An aspartate stands out on one face of the target, an aminoacyl-tRNA deacylase from Pseudogemmobacter: a charged side chain in a helix otherwise built from small or nonpolar residues. A 91-residue minibinder meets this face with its N-terminal loop and first two helices. All structures and changes in binding described here come from computation, not measurement.

Target: MAATRGTDQLTRAGIPFTLHPYDYDPGAEKIGIAAAAALSLDPHLALKSLMVEVDGKPACCVIPSDASLSMKKVAAAFGGKQAAMMLPAKAEKLTGYHTGGISPFGQRRAVPTGFEASVCGAEKVWINAGQRGLLLGIAPGDALAVTGGKAVALIA

Starting binder: MEEVEFTPEQVINRLARLLRKAIKAVGEDDLETAAIFLKSFERAVKRIKRDPELRRAYRENRKRFSSLLEELRSLTPEKRERFLKLLRKLR

The two are predicted to dock like this:
């Protein structure tokens, strides 16, 4: 059984989840869509965790793998004026995860976290567990509760 | 289908957390997030009802939600009404 800081956080909180290992393709152009395909999941319910900066402050956006961020909506969601993607090296250092394995759960430091509202009504979503090649399935309400996150409009 | 075993106390704490988060979200006028917490709460309660051990633990531990009454009382009457309407709607 794989254990990550993310799965440890969920277990300590008494939050049920399922684990879904897959063959990670380091050459895939769209890592989240490739993960969904490998697990035969709807790419709209297999979410990607994207680190951003809003007015220079870090935040985490969790959105469908088949969607793109709207930087205008991201800025508004976190109460700022401008949003941009965080550079991969900075995201790895800040979260304590590697690119392709970044989870909103168990990050080295807690950051404001937003989940795309349009998918939060689903019974289950799949999110990286904090390790390349590993997704976890979780109820959106539990994901929001444990991260202190909010359901917000984030996608274009 | 849950593979990880949780104690009855952990199960009850998760339920209380979902309710507390919903109350806070209503206090911040974030009804969309509040509804999501309550949906997860309702789904969790349905699973508890199907498990005799968890159902008994839920009954025996419902008084642990007493602090939630204080949090509910800290809301304005208007916001308390919004919370109750949302809970009724999702039942």
């Amino acid at each position: 059984m794989a254990a990550t800081r993310g799965t440890d956080q969920l277990t300590r909180a008494g939050i049920p989840f399922t684990l879904h290992p897959y063959d990670y393709d380091p050459g895939a152009e769209k890592i989240g869509i490739a993960a969904a395909a490998a697990l035969s999941l709807d790419p709209h319910l297999a979410l990607k965790s994207l680190m951003v900066e809003v007015d220079g402050k870090p935040a985490c956006c969790v959105i469908p793998s088949d969607a793109s961020l709207s930087m205008k909506k991201v800025a508004a969601a976190f109460g700022g004026k401008q949003a941009a993607m965080m550079l991969p090296a900075k995201a790895e250092k800040l979260t304590g995860y590697h690119t392709g394995g970044i989870s909103p759960f168990g990050q080295r430091r807690a950051v404001p976290t937003g989940f795309e509202a349009s998918v939060c009504g689903a019974e289950k979503v799949w999110i990286n567990a904090g390790q390349r090649g590993l997704l976890l399935g979780i109820a959106p309400g539990d994901a929001l509760a444990v991260t202190g996150g909010k359901a917000v409009a984030l996608i274009a | 289908m849950e593979e990880v075993e949780f104690t009855p106390e952990q199960v009850i704490n998760r339920l209380a957390r979902l309710l507390r988060k919903a109350i806070k979200a209503v206090g911040e006028d974030d009804l969309e997030t509040a509804a999501i917490f309550l949906k997860s709460f309702e789904r969790a309660v349905k699973r508890i009802k199907r498990d005799p051990e968890l159902r008994r633990a839920y009954r025996e531990n419902r008084k642990r939600f007493s602090s939630l009454l204080e949090e509910l009382r800290s809301l304005t009457p208007e916001k308390r009404e919004r919370f109750l309407k949302l809970l009724r709607k999702l039942r």

Each mutant is made from, and compared with, the best design so far, called the template. Replacements are always in the binder.

## Mutant 1: positions 14 and 21

Arg14 to Phe with Lys21 to Trp is predicted to be very harmful. In the template, these helix 1 residues touch target Pro16 and Ala145 respectively, and Arg14 forms a salt bridge with target Asp142. The mutant cannot be placed reliably on the target. Lost charge pairing or added aromatic bulk could be responsible, and neither replacement is kept.

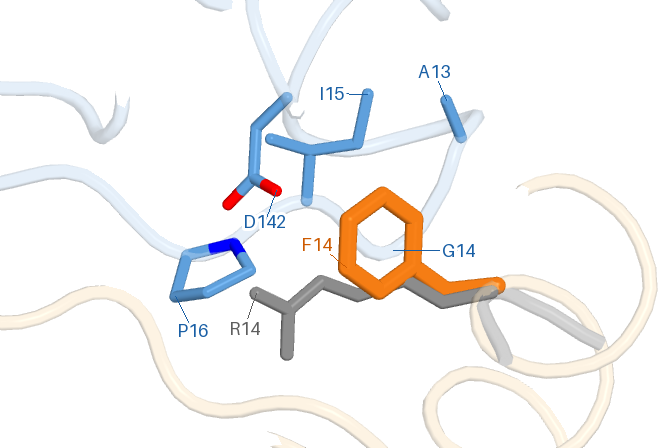
Arg14 to Phe near target Pro16 and Asp142, with the old side chain gray, the new one orange and target residues blue. Throughout, dashed lines are the polar contacts of just the one model drawn; some don't hold up in repeat predictions, and the text doesn't count them.

## Mutant 2: position 37

Phe37 to Ala is expected to help greatly. The ring, on helix 2, lies against target Gly141, Leu144 and Ala145, whereas alanine only grazes Gly141. Elsewhere, binder Arg14 gains contact with target Gly14 and Ile15, and binder Arg17 with Ala145, although binder Glu28 loses its salt bridge to target Lys150. The ring is probably too bulky for this spot and keeps the neighboring helix from settling. This mutant becomes the template.

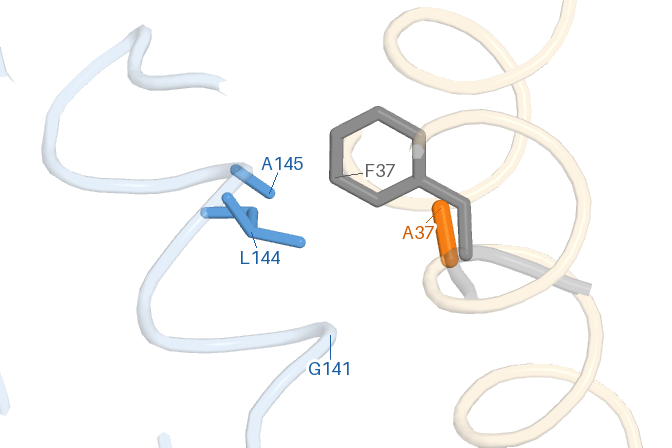
Phe37 to Ala beside target Gly141, Leu144 and Ala145.

## Mutant 3: positions 33 and 43

With Thr33 to Phe and Arg43 to Tyr, the binder is predicted to bind far worse. Both sit on helix 2, where Thr33 in the starting model hydrogen-bonds to the backbone of target Ala151 and Arg43 lies against target Glu123. No trustworthy pose emerges for the mutant. Phenylalanine has no hydroxyl for that bond and tyrosine no charge to complement glutamate, so either might be to blame. The template stands.

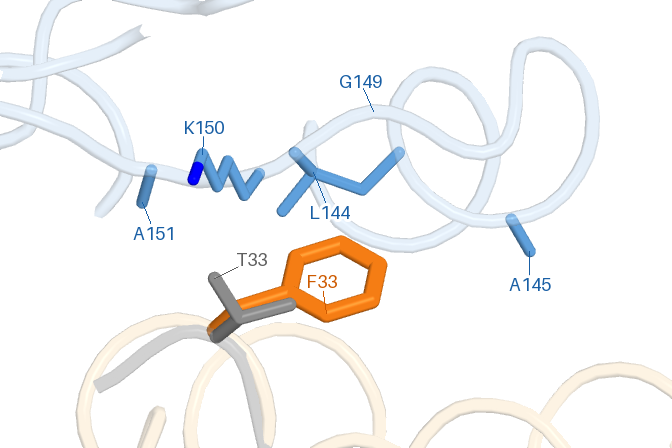
Thr33 to Phe, overlaid on the earlier design's pose, near target Leu144, Lys150 and Ala151.

## Mutant 4: positions 21 and 39

Lys21 to Arg with Lys39 to Thr is predicted to be harmless, but no help. Lys21 now touches target Leu144 and Ala145 and hydrogen-bonds to the backbones of Gly148 and Gly149. Arginine keeps most of this, though it merely touches Gly148. On helix 2, Thr39 gives up lysine's hydrogen bond to the target Gly121 backbone, and binder Met1 also leaves target Thr18. The lost contacts seem to matter little, and the template is unchanged.

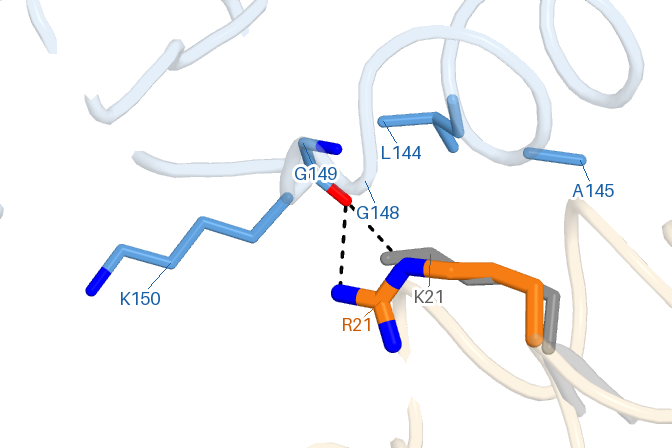
Lys21 to Arg beside target Leu144, Ala145, Gly148 and Gly149.

## Mutant 5: positions 21 and 37

The predicted effect of Lys21 to Gln with Ala37 to Ile is positive. Glutamine keeps only the contact with target Ala145, while isoleucine reaches Leu144 and Ala145, which alanine does not. Binder Leu18 loses contact with target Gly141, and binder Ser40 loses its hydrogen bond to that residue's backbone. Isoleucine plausibly restores nonpolar packing without the bulk of phenylalanine, but its share of the gain cannot be separated from glutamine's. Both pass into the new template.

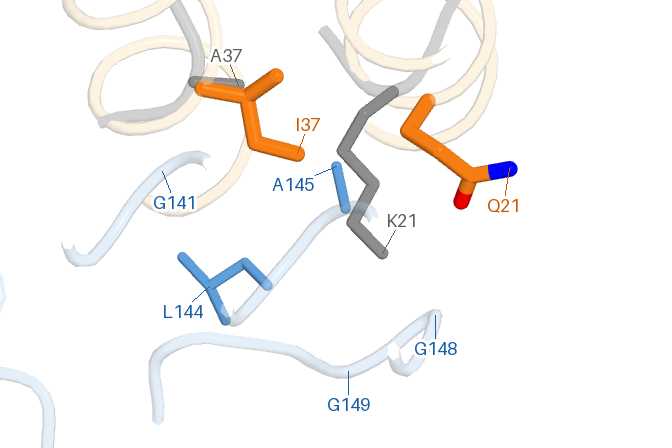
Lys21 to Gln and Ala37 to Ile around target Leu144, Ala145, Gly148 and Gly149.

## Mutant 6: positions 2 and 17

Glu2 to Ile with Arg17 to Leu is expected to help. In the N-terminal loop, Glu2 has no stable partner, while isoleucine meets the target's Met1. On helix 1, leucine keeps arginine's contact with target Ala145 and adds Val146. Binder Arg14 also gains a backbone-to-backbone hydrogen bond with target Ala13, binder Glu32 reaches target Ala151, and binder Leu18 leaves Asp142. Each replacement puts a hydrocarbon side chain against nonpolar partners, so either or both could explain the gain. This is the new template.

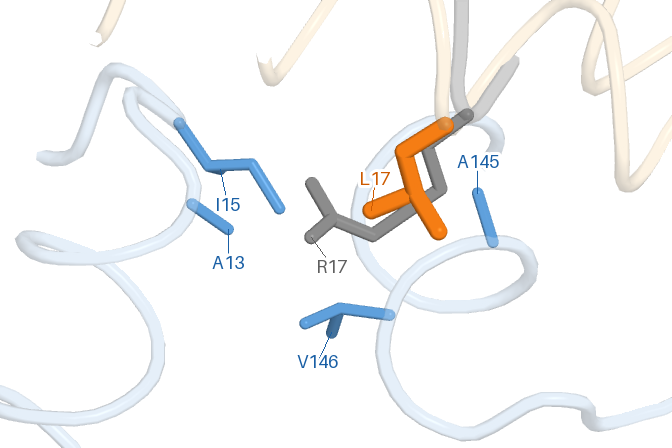
Arg17 to Leu among target Ala13, Ile15, Ala145 and Val146.

## Mutant 7: positions 6 and 39

For Phe6 to Tyr with Lys39 to Arg, the predicted effect is neutral. Phe6, in the loop, rests on target Thr11, Gly14, Ile15 and Pro16. Tyrosine trades the Pro16 contact for a hydrogen bond to the Ile15 backbone, apparently an even exchange. Lys39 by now only brushes target Gly121, and arginine finds no lasting partner. Neither is adopted.

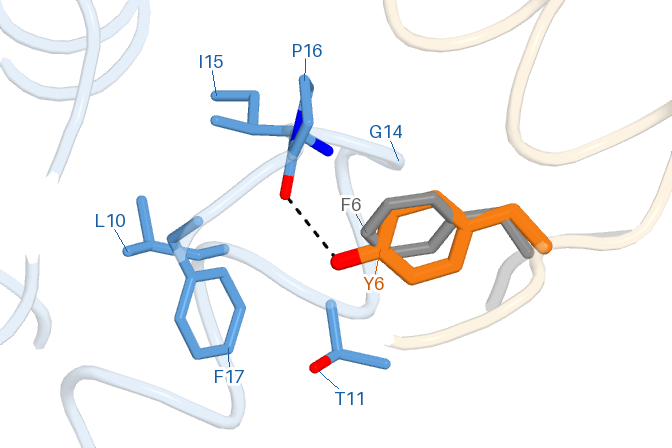
Phe6 to Tyr beside target Thr11, Gly14, Ile15 and Pro16.

## Mutant 8: positions 1 and 4

Met1 to Ser with Val4 to Glu is expected neither to help nor to hurt. Serine touches target Thr18 as methionine does, while glutamate loses valine's contact with the target's Met1. That nonpolar contact between chain ends seems dispensable. The template stays.

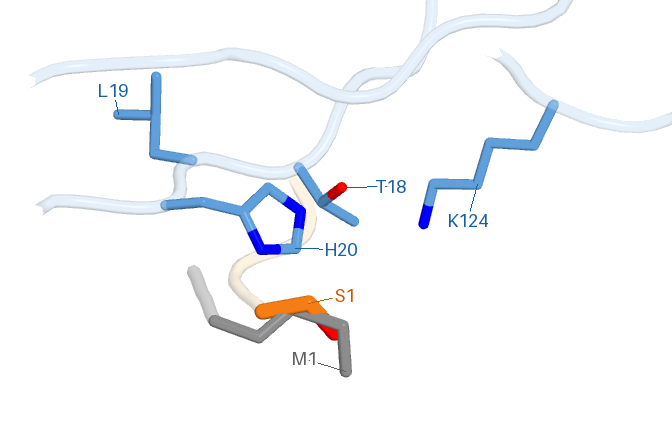
Binder Met1 to Ser near target Thr18, Leu19 and Lys124.

## Mutant 9: positions 4 and 32

With Val4 to Pro and Glu32 to Leu, the binder is predicted to bind about as well as before. Proline holds on to the target's Met1 and adds Phe17, and binder Glu3 reaches target Thr18. On helix 2, leucine touches target Ala151 just as glutamate does. The extra loop contacts bring no evident return, and the mutant is set aside.

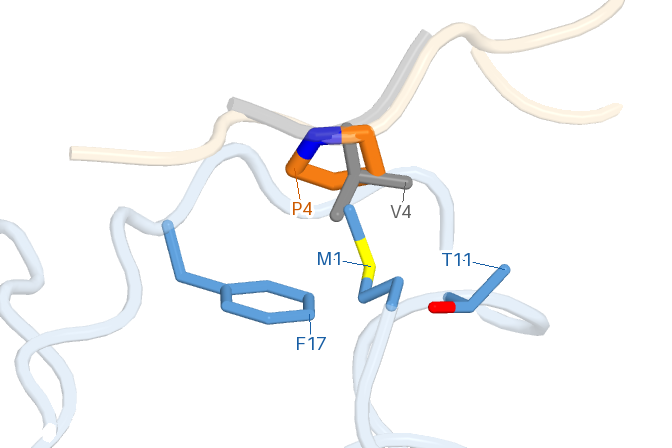
Val4 to Pro near target Met1, Thr11 and Phe17.

## Mutant 10: positions 6 and 21

Phe6 to Tyr with Gln21 to Met is predicted to make little difference. Tyrosine again swaps target Pro16 for a hydrogen bond to the Ile15 backbone. Methionine, like glutamine, touches target Ala145, suggesting that a flexible chain serves here with or without a polar tip. Neither replacement is retained.

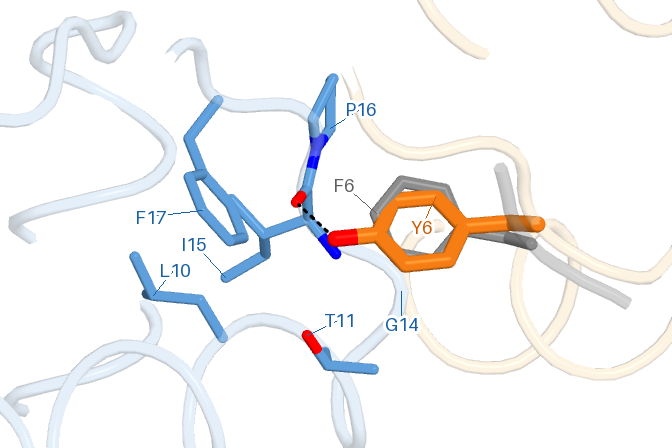
Phe6 to Tyr against target Thr11, Gly14, Ile15 and Pro16.

## Mutant 11: position 40

Ser40 to Thr is expected to hurt. Both side chains lie on target Gly141, and binder Thr33 even gains contact with target Leu144, so the contacts alone do not explain the loss. Glycine lets helix 2 come very close to the target backbone, perhaps leaving too little room for threonine's extra methyl group. Serine stays.

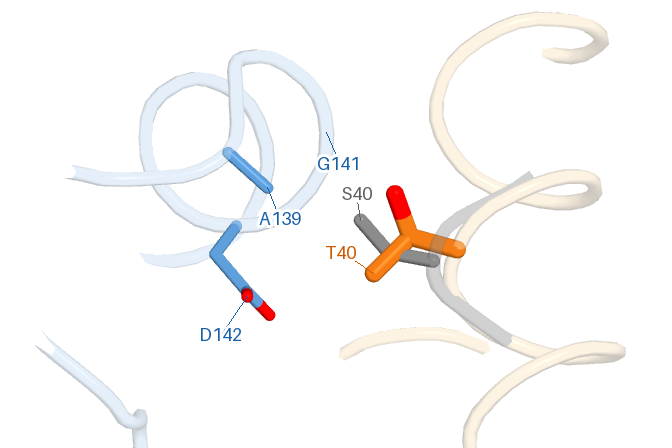
Ser40 to Thr beside target Ala139, Gly141 and Asp142.

## Mutant 12: positions 10 and 28

The predicted effect of Gln10 to Asn with Glu28 to Asp is negative. Each shortens a helix 1 side chain by one carbon. Gln10 hydrogen-bonds to the target Thr11 backbone, but asparagine only touches Gly14. Glu28, which in this template again forms a salt bridge with target Lys150, gives way to an aspartate with no steady partner. Reach seems to matter, though which loss costs more is unresolved. Both are dropped.

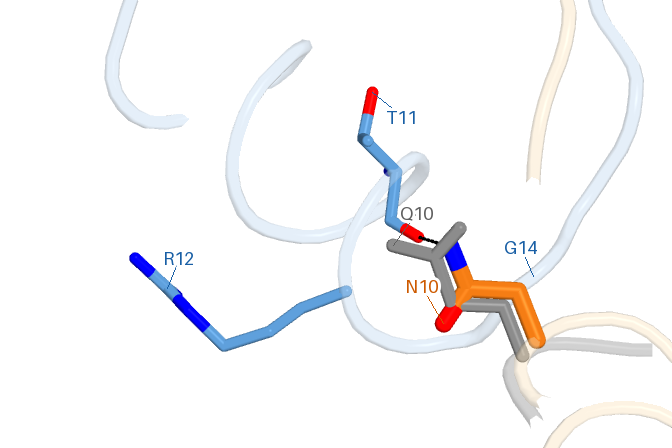
Gln10 to Asn near target Thr11, Arg12 and Gly14.

## Mutant 13: positions 6 and 36

Phe6 to Leu with Ile36 to Thr is predicted to be harmless, without being helpful. Leucine keeps target Gly14 and Pro16 but loses Thr11 and Ile15. On helix 2, threonine touches the same target residues as isoleucine: Cys120, Pro140 and Leu144. Its similar branched shape may make up for its greater polarity. The template is unchanged.

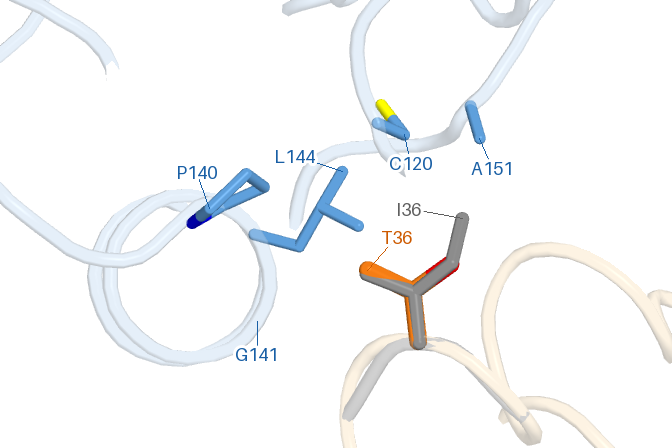
Ile36 to Thr among target Cys120, Pro140 and Leu144.

## Mutant 14: positions 6 and 32

Together, Phe6 to Tyr and Glu32 to Leu leave predicted binding about the same. Tyrosine repeats its trade of target Pro16 for the Ile15 backbone, leucine takes over glutamate's contact with target Ala151, and binder Thr33 newly touches target Lys150. Position 32 appears indifferent to charge. Neither replacement goes forward.

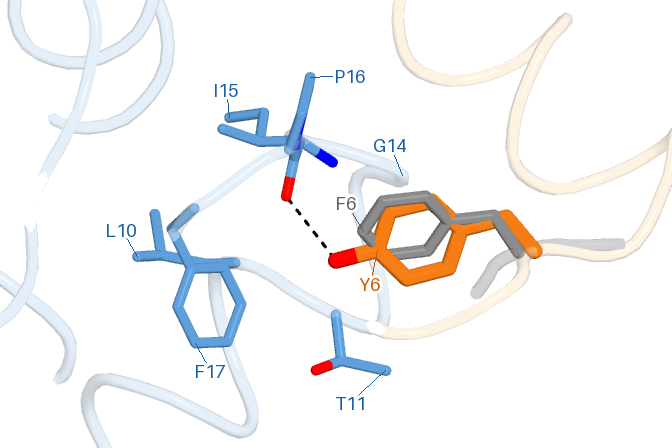
Phe6 to Tyr alongside target Thr11, Gly14, Ile15 and Pro16.

## Mutant 15: position 1

Met1 to Ser alone has no appreciable predicted effect. Either residue touches target Thr18, so methionine's long side chain probably contributes little. The template keeps Met1.

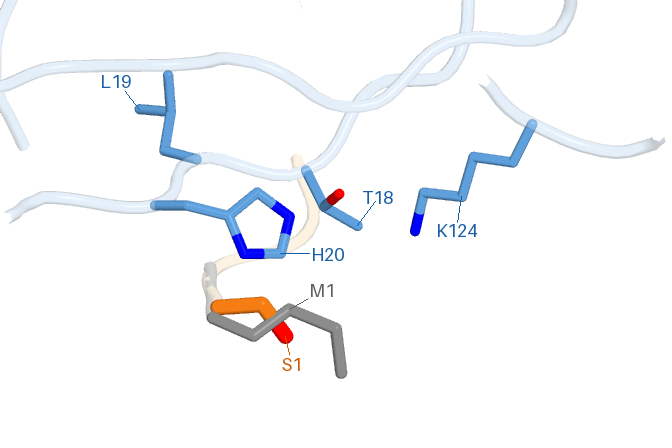
Binder Met1 to Ser next to target Thr18 and Leu19.

## Mutant 16: positions 10 and 14

With Gln10 to Thr and Arg14 to Asn, the binder is predicted to bind worse. Threonine touches target Gly14 instead of hydrogen-bonding to the Thr11 backbone. Asn14 keeps the backbone bond to target Ala13 and the contact with Gly14, but loses Ile15, Pro16 and the Asp142 salt bridge. Binder Phe6 also slips off target Thr11 and Ile15, while binder Val4 gains a backbone bond to target Phe17. The shorter side chains probably loosen this patch, with neither singled out. Both are discarded.

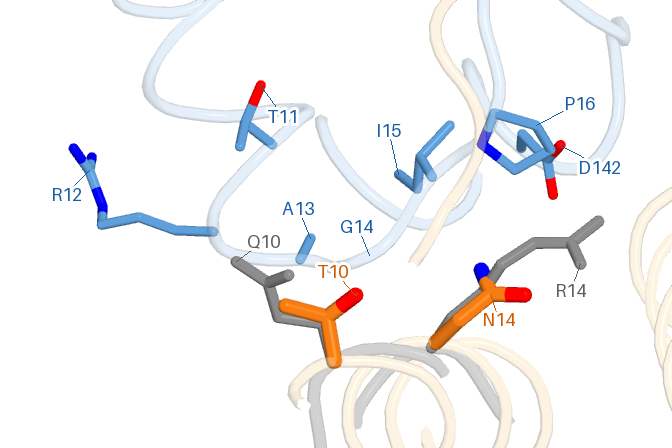
Gln10 to Thr and Arg14 to Asn near target Thr11, Gly14, Pro16 and Asp142.

## What this target wants

The best design is mutant 6, which differs from the start by Glu2 to Ile, Arg17 to Leu, Lys21 to Gln and Phe37 to Ile. Its interface is modelled with confidence, and it is predicted to bind far better than the starting binder.

Final binder: MIEVEFTPEQVINRLALLLRQAIKAVGEDDLETAAIILKSFERAVKRIKRDPELRRAYRENRKRFSSLLEELRSLTPEKRERFLKLLRKLR

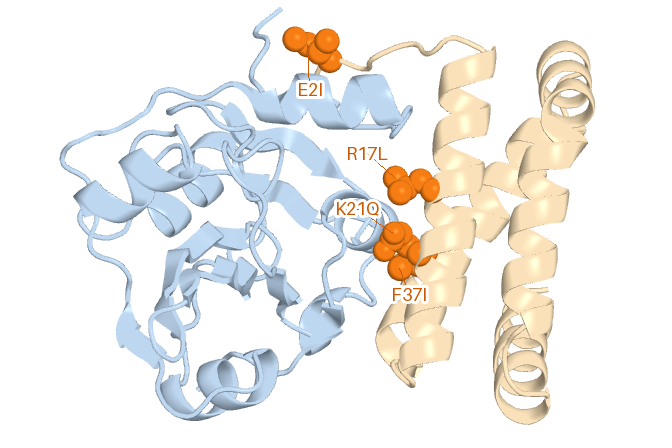
The final complex, with the target pale blue, the binder pale orange and side chains that differ from the start as orange spheres.

The predictions favor modestly sized side chains against the target helix from Pro140 to Val146: Leu17, Ile37, isoleucine or threonine at 36, and glutamine or methionine at 21. The clearest lessons, each from a single replacement, are to avoid phenylalanine at 37 and to prefer serine to threonine at 40, both positions near target Gly141.

Around this core, the predictions favor keeping polar side chains that reach their target partners: Gln10 to the Thr11 backbone, Arg14 to Asp142, Glu28 to Lys150, Thr33 to the Ala151 backbone and Arg43 to Glu123, now a salt bridge. These were replaced only in pairs, so their individual importance is uncertain. Shortening at 10 together with 14 or 28 is disfavored, and the aromatic pairs tried at 14 and 21 or at 33 and 43 much more so.

In the loop, Ile2 accompanies a predicted gain, and position 6 accepts phenylalanine, tyrosine or leucine against the target stretch from Thr11 to Pro16. Positions 1, 4, 32 and 39 appear tolerant, with no predicted benefit from the replacements tried.